# Side-chain changes in a minibinder against the G(o) alpha subunit

The target was a portion of the alpha subunit of guanine nucleotide-binding protein G(o): TYMYISAFCLVANRMHESLMLFDSICNNKFFIDTSIILFLNKKDLFAEKIKKSPLTICFPEYTGPNTYEDAAAYIQAQFESKNRSPNKEIYCHMTCATDTNNIQVVFDAVTDIIIANNLRGCGLY

The starting design was an 81-residue helical minibinder: DERLEMLREMLPQQLQYLRYLMNSFEKKVARKIKSSPEYARIFSLAKKIMEDFEKNPDSFSLEELRDDLLIVREAIKIIRQ

A model of the two together, with the target as the first chain:
């Protein structure tokens, strides 16, 4: 099973460009059946930014509360909604800027879950 | 154990996302639950996981964290269908 890693910043004025790039990557012919680990970085800076700036600045249609938890989940939903393939999953993990060592551990944990799920089939339910 | 610690970090993030989706798509979730006993069971299990994790997040074994993440991810996938 192949996995691809993609990473974007939560505190970007370029959020819509990030979404467009992710849309292109995850629906690319070469990755259409390849699950993706999506890292949304700088969650600590985002948590501070959301206190001062409403999410509607980047997402005018957003109607939820201006809290870290709901704003972050909304952004995750925007990225995951770009996946058009029913045959793959997007595994989103939010990280602080200083979590560089977590990338390999997250990759290993997600890979283990995917391999275990494939070996079990539908028996977990 | 680095894998165990990572799963302990991942589960709450996925639970938060699932909670957001269930609140945002409340009518769709209700329709999915009525449409399939298996979907109803998956959402019941996911809600139980939310409650259990809130009470004692450190009590989960590696196997429990892995199995629970799979259940939570399946609930998310059903909502996003």
């Amino acid at each position: 099973t192949y996995m691809y890693i993609s990473a974007f910043c939560l505190v970007a004025n370029r959020m819509h460009e990030s979404l467009m790039l992710f849309d292109s990557i995850c629906n690319n012919k070469f990755f259409i059946d390849t699950s993706i680990i999506l890292f949304l970085n700088k969650k600590d800076l985002f948590a501070e930014k959301i206190k001062k700036s409403p999410l509607t600045i980047c997402f005018p249609e957003y109607t939820g509360p201006n809290t870290y938890e709901d704003a972050a989940a909304y952004i995750q939903a925007q990225f995951e909604s770009k996946n058009r393939s029913p045959n793959k999953e997007i595994y989103c993990h939010m990280t602080c800027a200083t979590d560089t060592n977590n990338i390999q551990v997250v990759f290993d944990a997600v890979t283990d879950i995917i391999i275990a799920n494939n070996l079990r089939g539908c028996g977990l339910y | 154990d680095e894998r165990l610690e990572m799963l302990r970090e991942m589960l709450p993030q996925q639970l938060q996302y699932l909670r957001y989706l269930m609140n945002s798509f409340e009518k769709k979730v209700a329709r999915k639950i009525k449409s399939s006993p298996e979907y109803a069971r998956i959402f019941s299990l996911a809600k139980k996981i939310m409650e259990d994790f809130e009470k004692n997040p450190d009590s989960f074994s590696l196997e429990e964290l892995r199995d629970d993440l799979l259940i939570v991810r399946e609930a998310i996938k059903i909502i996003r269908q």

The site combined helices and strands. Binder helix 1 ran from the target's Val105 and Ala109, across the strand bearing Cys92, His93 and Met94, to the helix spanning Glu69 to Glu80. Binder helix 4 met the target's Glu80, Glu89 and Ile113 and, along with helix 3, its terminal Tyr125.

All structures, and all verdicts on whether binding rose, fell or held, were computed rather than measured. Each variant was made from the incumbent, the best design so far, and compared with it.

## Asparagine in place of Gln13

The binder's Gln13, in helix 1, lay against the target's Met94 and hydrogen-bonded to its backbone. As a result of the change to asparagine, predicted affinity decreased. No reliable pose emerged. Asparagine keeps the amide but is one methylene shorter, so it may have fallen short of the strand.

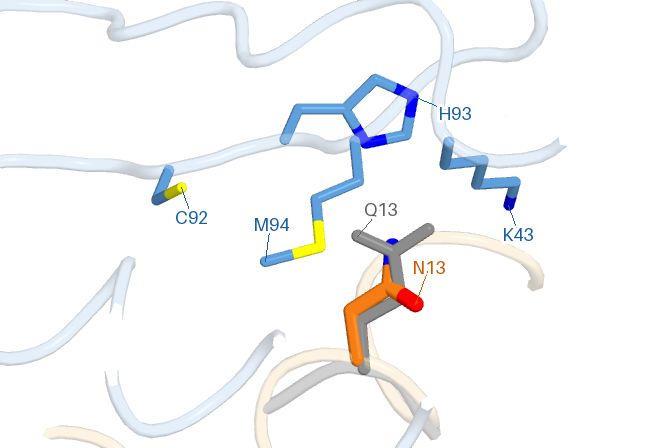
Asparagine (orange) in place of Gln13 (gray), with target residues Lys43, Cys92, His93 and Met94 (blue). The close-ups each come from a single predicted structure, whose polar contacts are dashed; some don't hold up in repeat predictions, and the text doesn't count them.

## Tyrosine in place of Ile71

Ile71, in binder helix 4, rested on the target's Tyr125. In the tyrosine variant, computed affinity fell relative to the incumbent. The complex could not be modelled with confidence, though a large ring might fit poorly where a compact hydrophobic group had sat.

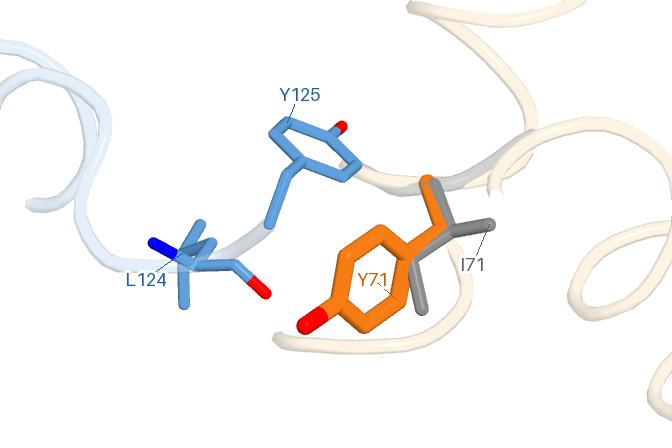
Tyrosine in place of Ile71, overlaid on the incumbent's pose, with target Leu124 and Tyr125.

## Arginine in place of Tyr17

Arginine replaced Tyr17 of binder helix 1, whose ring covered the target's Ala73, Gln76, Ala77 and Glu80. The predicted outcome for binding was a decline, with no dependable pose. The two alanines probably offer a shallow surface better suited to a ring than to a flexible, charged chain.

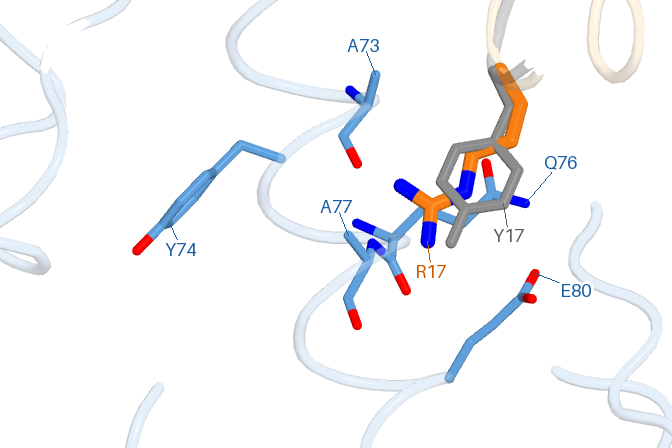
Arginine in place of Tyr17, overlaid on the incumbent's pose, with target Ala73, Gln76, Ala77 and Glu80.

## Alanine in place of Gln13

This change cut the binder's Gln13, the partner of target Met94, back to a methyl group. It made the design a weaker predicted binder and left its placement uncertain. The likely cost was the hydrogen bond, which alanine's side chain cannot form.

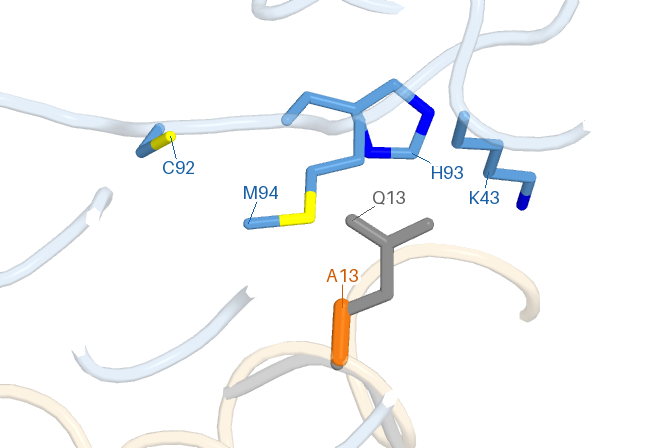
Alanine in place of Gln13, overlaid on the incumbent's pose, with target His93 and Met94.

## Valine in place of Glu2

Glu2, at the start of binder helix 1, touched the target's Val105. Once valine was introduced, the binder was expected to bind about as before, and the incumbent stayed. Valine kept the contact, while the binder's Arg80 lost a hydrogen bond to the backbone of target Glu80. Charge at position 2 appeared dispensable.

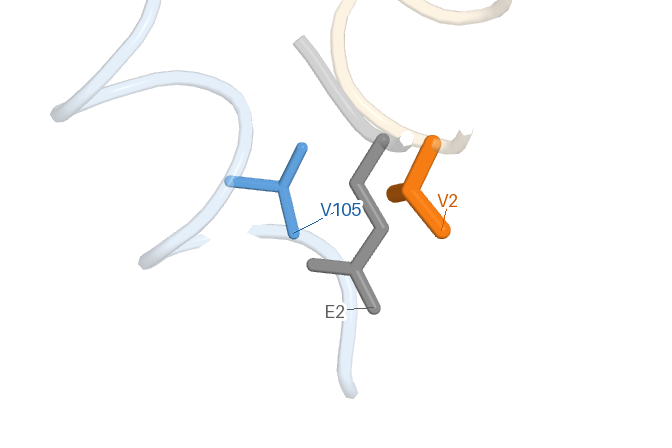
Valine in place of Glu2, with target Val105.

## Methionine in place of Arg66

Arg66, in binder helix 4, only grazed the target's Asp112, Ile113 and Ala116. With the change to methionine, predicted affinity decreased, and no clear pose was found. Such light contacts explain little, although attraction to the acidic Asp112 may have mattered.

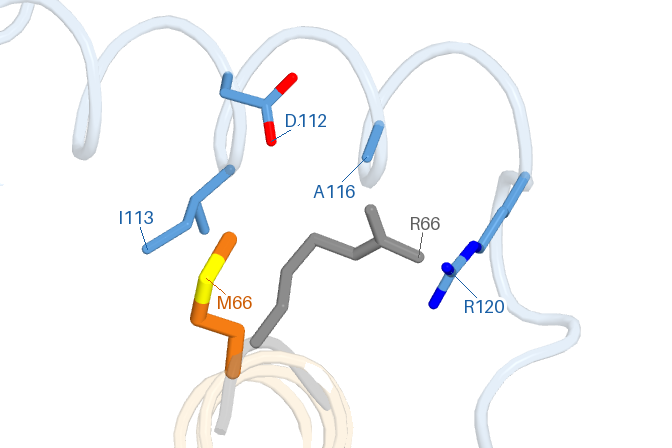
Methionine in place of Arg66, overlaid on the incumbent's pose, with target Asp112, Ile113 and Ala116.

## Threonine in place of Gln13

Threonine put a hydroxyl where the binder's Gln13 had extended an amide to the backbone of target Met94. The variant's computed affinity was below the incumbent's, and its pose was uncertain. Threonine probably lacked the reach, and its branched side chain also suits helices less well.

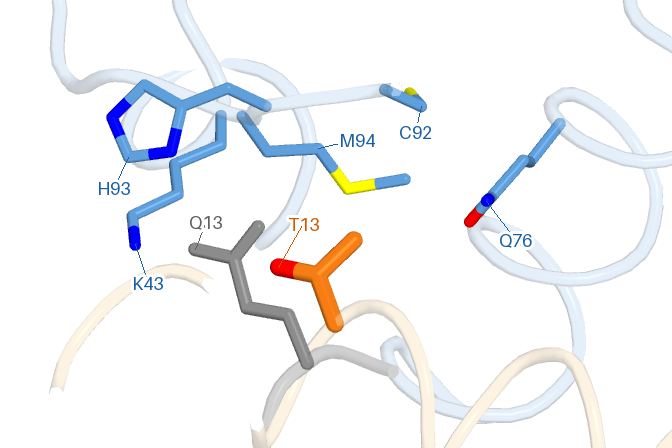
Threonine in place of Gln13, with target Gln76, Cys92, His93 and Met94.

## Phenylalanine in place of Glu9

Phenylalanine replaced Glu9 of binder helix 1, which lay on the target's His93 and near the like-charged Asp99. The predicted result was a decline in binding, without a trustworthy pose. Any relief of repulsion was apparently outweighed, perhaps by the cost of a bulky ring in polar surroundings.

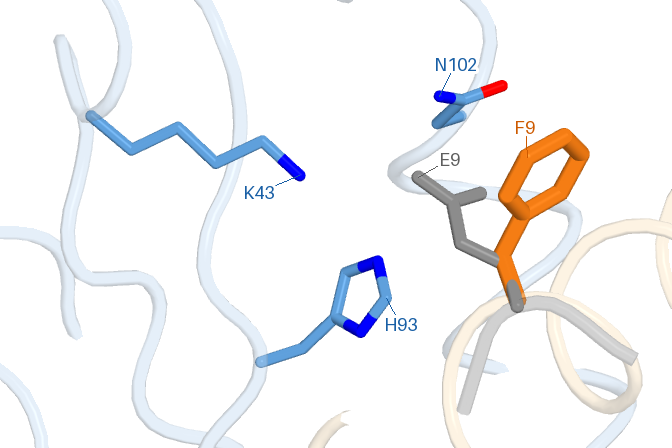
Phenylalanine in place of Glu9, overlaid on the incumbent's pose, with target Lys43, His93 and Asn102.

## Phenylalanine in place of Leu70

Leu70, in binder helix 4, sat against the target's Ile113, Asn117 and Leu124. Phenylalanine made the design bind worse in the prediction. Its contacts could not be assigned reliably, but the larger, more rigid side chain may have crowded the target helix.

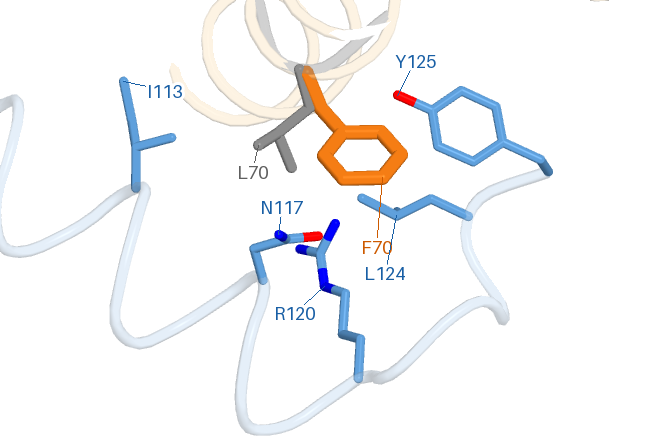
Phenylalanine in place of Leu70, overlaid on the incumbent's pose, with target Ile113, Asn117 and Leu124.

## Asparagine in place of Gln16

Gln16, in binder helix 1, touched the target's Glu69 and hydrogen-bonded to its backbone. Once asparagine was introduced, the binder was predicted to bind more tightly, and this variant became the incumbent. Asn16 kept both interactions, and the binder's Arg19 gained a salt bridge to target Asp70. The shorter amide may have let this end of the helix settle closer.

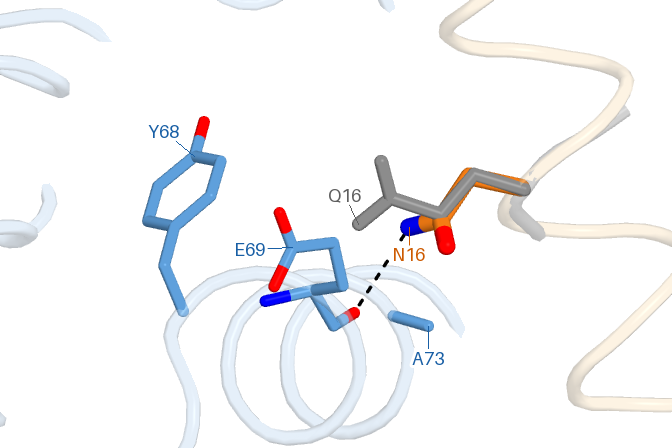
Asparagine in place of Gln16, with target Tyr68, Glu69 and Ala73.

## Proline in place of Arg19

Arg19, in binder helix 1, now paired with the target's Asp70. As a result of the change to proline, predicted affinity dropped sharply, and no credible pose remained. Proline removes the charge and lacks the backbone hydrogen that a helix needs, so it probably harmed both the bridge and the helix.

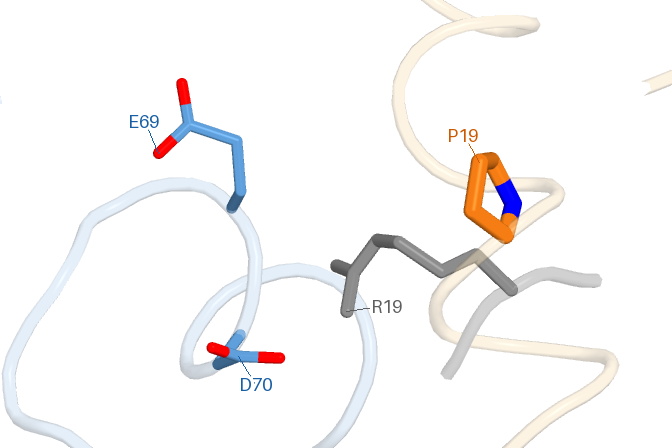
Proline in place of Arg19, overlaid on the incumbent's pose, with target Glu69 and Asp70.

## Asparagine in place of Asp67

Asp67, in binder helix 4, had originally formed a salt bridge with the target's Arg120 but only brushed it in the incumbent. In the asparagine variant, computed affinity increased, and the change was carried forward alongside Asn16. Asn67 made no persistent contact with the target, so the contacts do not explain the gain.

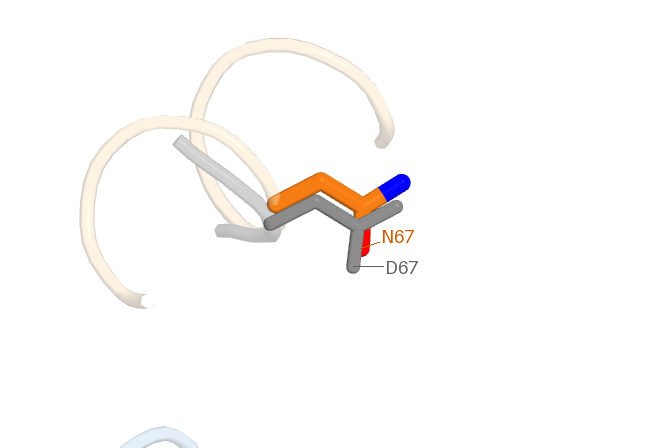
Asparagine in place of Asp67, with no target residue near enough to draw.

## Aspartate in place of Arg73

Aspartate replaced Arg73 of binder helix 4, which formed salt bridges with the target's Glu80 and Glu89, hydrogen-bonded to the Ile90 backbone and lay on Tyr91. The predicted outcome was a steep decline in binding.

Asp73 merely skimmed target Ile113, and other contacts shifted. The binder's Gln13 took over the bond to the target's Cys92 backbone from Gln14, which turned to target Gln76. Binder Arg66 gained a bridge to Asp112, while Arg19 lost its bridge to Asp70. A short acid facing two glutamates was probably repelled, unsettling the wider interface.

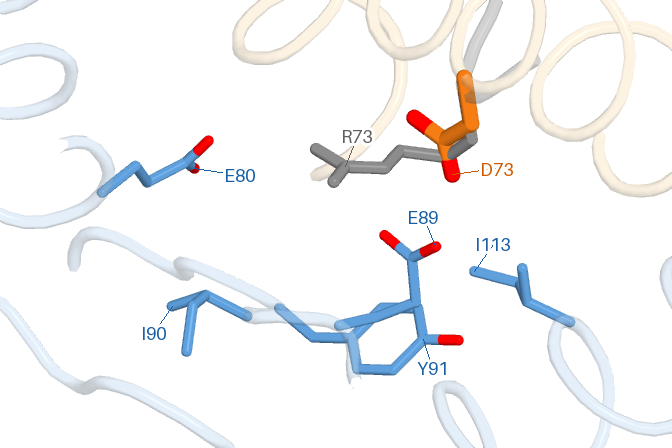
Aspartate in place of Arg73, with target Glu80, Glu89, Ile90, Tyr91 and Ile113.

## Methionine in place of Gln13

The binder's Gln13 still hydrogen-bonded to the backbone of target Met94. Methionine, similar in length but nonpolar, made the design a far weaker predicted binder. It lay against the target's His93 and Met94 without that bond. Taken with the three shorter replacements, this suggested that the position needed both reach and an amide.

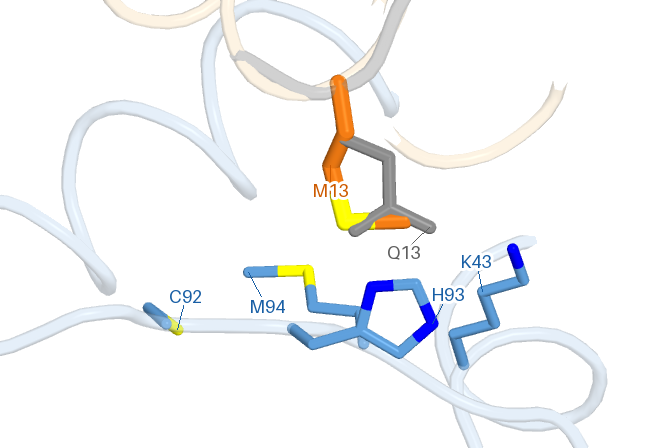
Methionine in place of Gln13, with target Cys92, His93 and Met94.

## Glycine in place of Arg3

Arg3, in binder helix 1, formed a salt bridge with the target's Asp112. Once glycine stood there, the binder was expected to bind much more loosely. Gly3 scarcely reached target Val105, and the binder's Met6 lost contact with target His93. The missing charge pair and a more flexible helix could both have contributed.

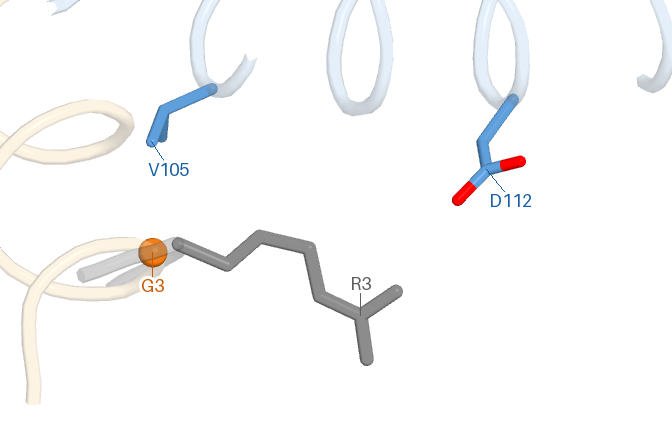
Glycine in place of Arg3, with target Val105 and Asp112.

## Threonine in place of Met10

Met10, in binder helix 1, made only glancing contact with the target's His93, Ala109, Val110 and Ile113. With the change to threonine, predicted affinity decreased greatly. Thr10 touched target Tyr91 and hydrogen-bonded to His93, while the binder's Met6 lost its packing against Val105. The new polar contact apparently could not replace a long hydrophobic chain over this largely nonpolar patch.

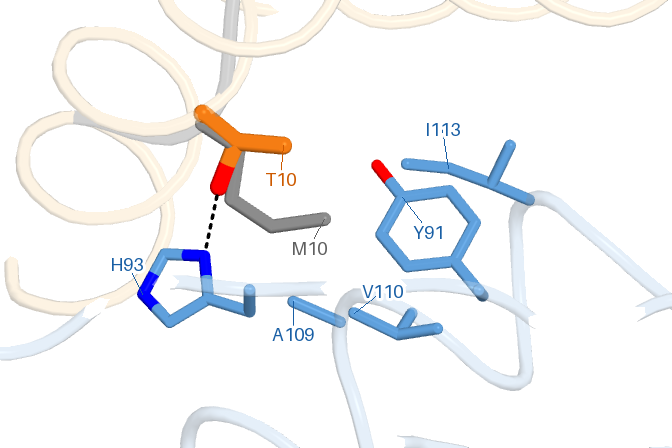
Threonine in place of Met10, with target Tyr91, His93, Ala109, Val110 and Ile113.

## Alanine in place of Leu70

The binder's Leu70 now rested on the target's Ile113, Ala116 and Asn117. The alanine variant surpassed the incumbent in computed affinity and replaced it. Ala70 still met Ala116 and Asn117. Elsewhere, binder Met10 gained contact with target Val106, Arg73 reached target Ile113, and Arg66 formed a salt bridge with target Asp112. Since phenylalanine had fared worse here, a small side chain probably allowed the helices a closer fit.

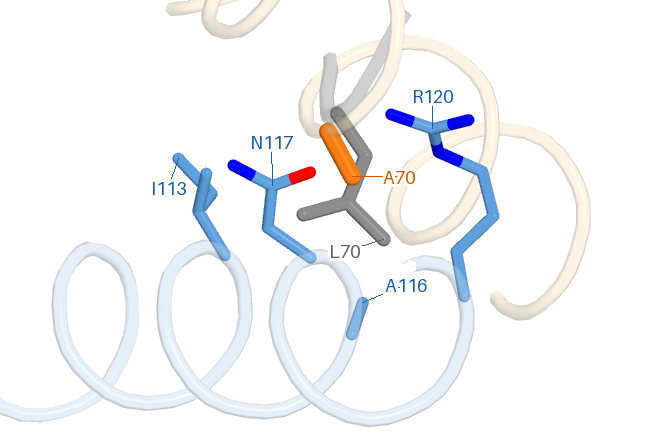
Alanine in place of Leu70, with target Ile113, Ala116, Asn117 and Arg120.

## Serine in place of Glu26

Serine replaced Glu26 of binder helix 2, which had no lasting contact with the target. Predicted binding was essentially unchanged, and the incumbent was retained. Ser26 likewise found no partner. The binder's Glu74 lost a hydrogen bond to target Asn117, apparently at little cost.

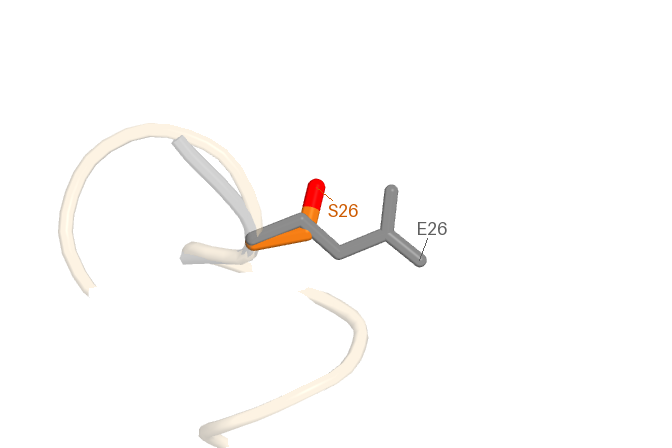
Serine in place of Glu26, with no target residue near enough to draw.

## Lysine in place of Phe25

Phe25, in a binder loop, did not consistently touch the target. Lysine made the design a poorer predicted binder and was not kept. Lys25 made no stable contact either, although the binder's Arg80 gained a hydrogen bond to the backbone of target Asn83. The contacts leave the decline unexplained; the ring may have supported the binder's own fold.

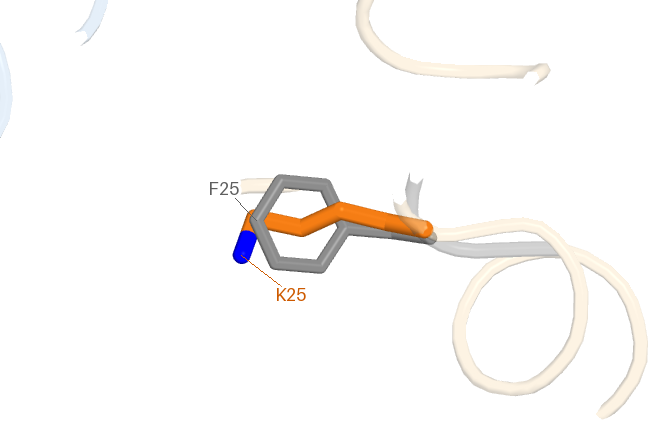
Lysine in place of Phe25, with no target residue near enough to draw.

## What this target wants from a binder

The best design carried asparagine in place of Gln16, asparagine in place of Asp67 and alanine in place of Leu70. Its interface was modelled with confidence, and its predicted binding was far better than that of the starting design.

Its sequence was: DERLEMLREMLPQQLNYLRYLMNSFEKKVARKIKSSPEYARIFSLAKKIMEDFEKNPDSFSLEELRNDLAIVREAIKIIRQ

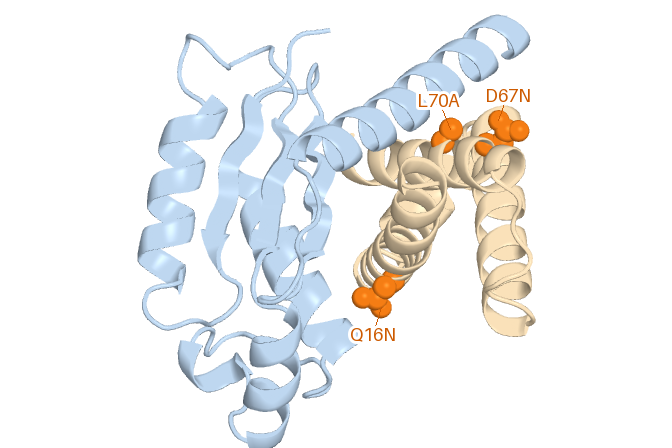
The whole final complex, with the target pale blue, the binder pale orange, and the side chains of Asn16, Asn67 and Ala70 as orange spheres.

On binder helix 1, the predictions favor amides that reach the target's backbone: glutamine at 13 for Met94 and the shorter asparagine at 16 for Glu69. They also favor an aromatic ring at 17 over the target's Ala73 and Ala77, a long hydrophobic chain at 10 near Val106 and Ala109, and glutamate at 9, which paired with target Lys43 in the final model.

The target's acidic residues appear best met by binder arginines, at 3 and 66 for Asp112, at 19 for Asp70 and at 73 for Glu89. On helix 4, the predictions further favor a small residue at 70, neutral asparagine over aspartate at 67, and isoleucine over tyrosine at 71. Binder positions 2 and 26 each tolerated the one change tried.

The predictions argue against shortening Gln13 or removing its amide, reversing the charge at 73, adding bulk at 70, putting glycine or proline in place of the helix 1 arginines, and assuming that a residue outside the interface, such as Phe25, is free to change.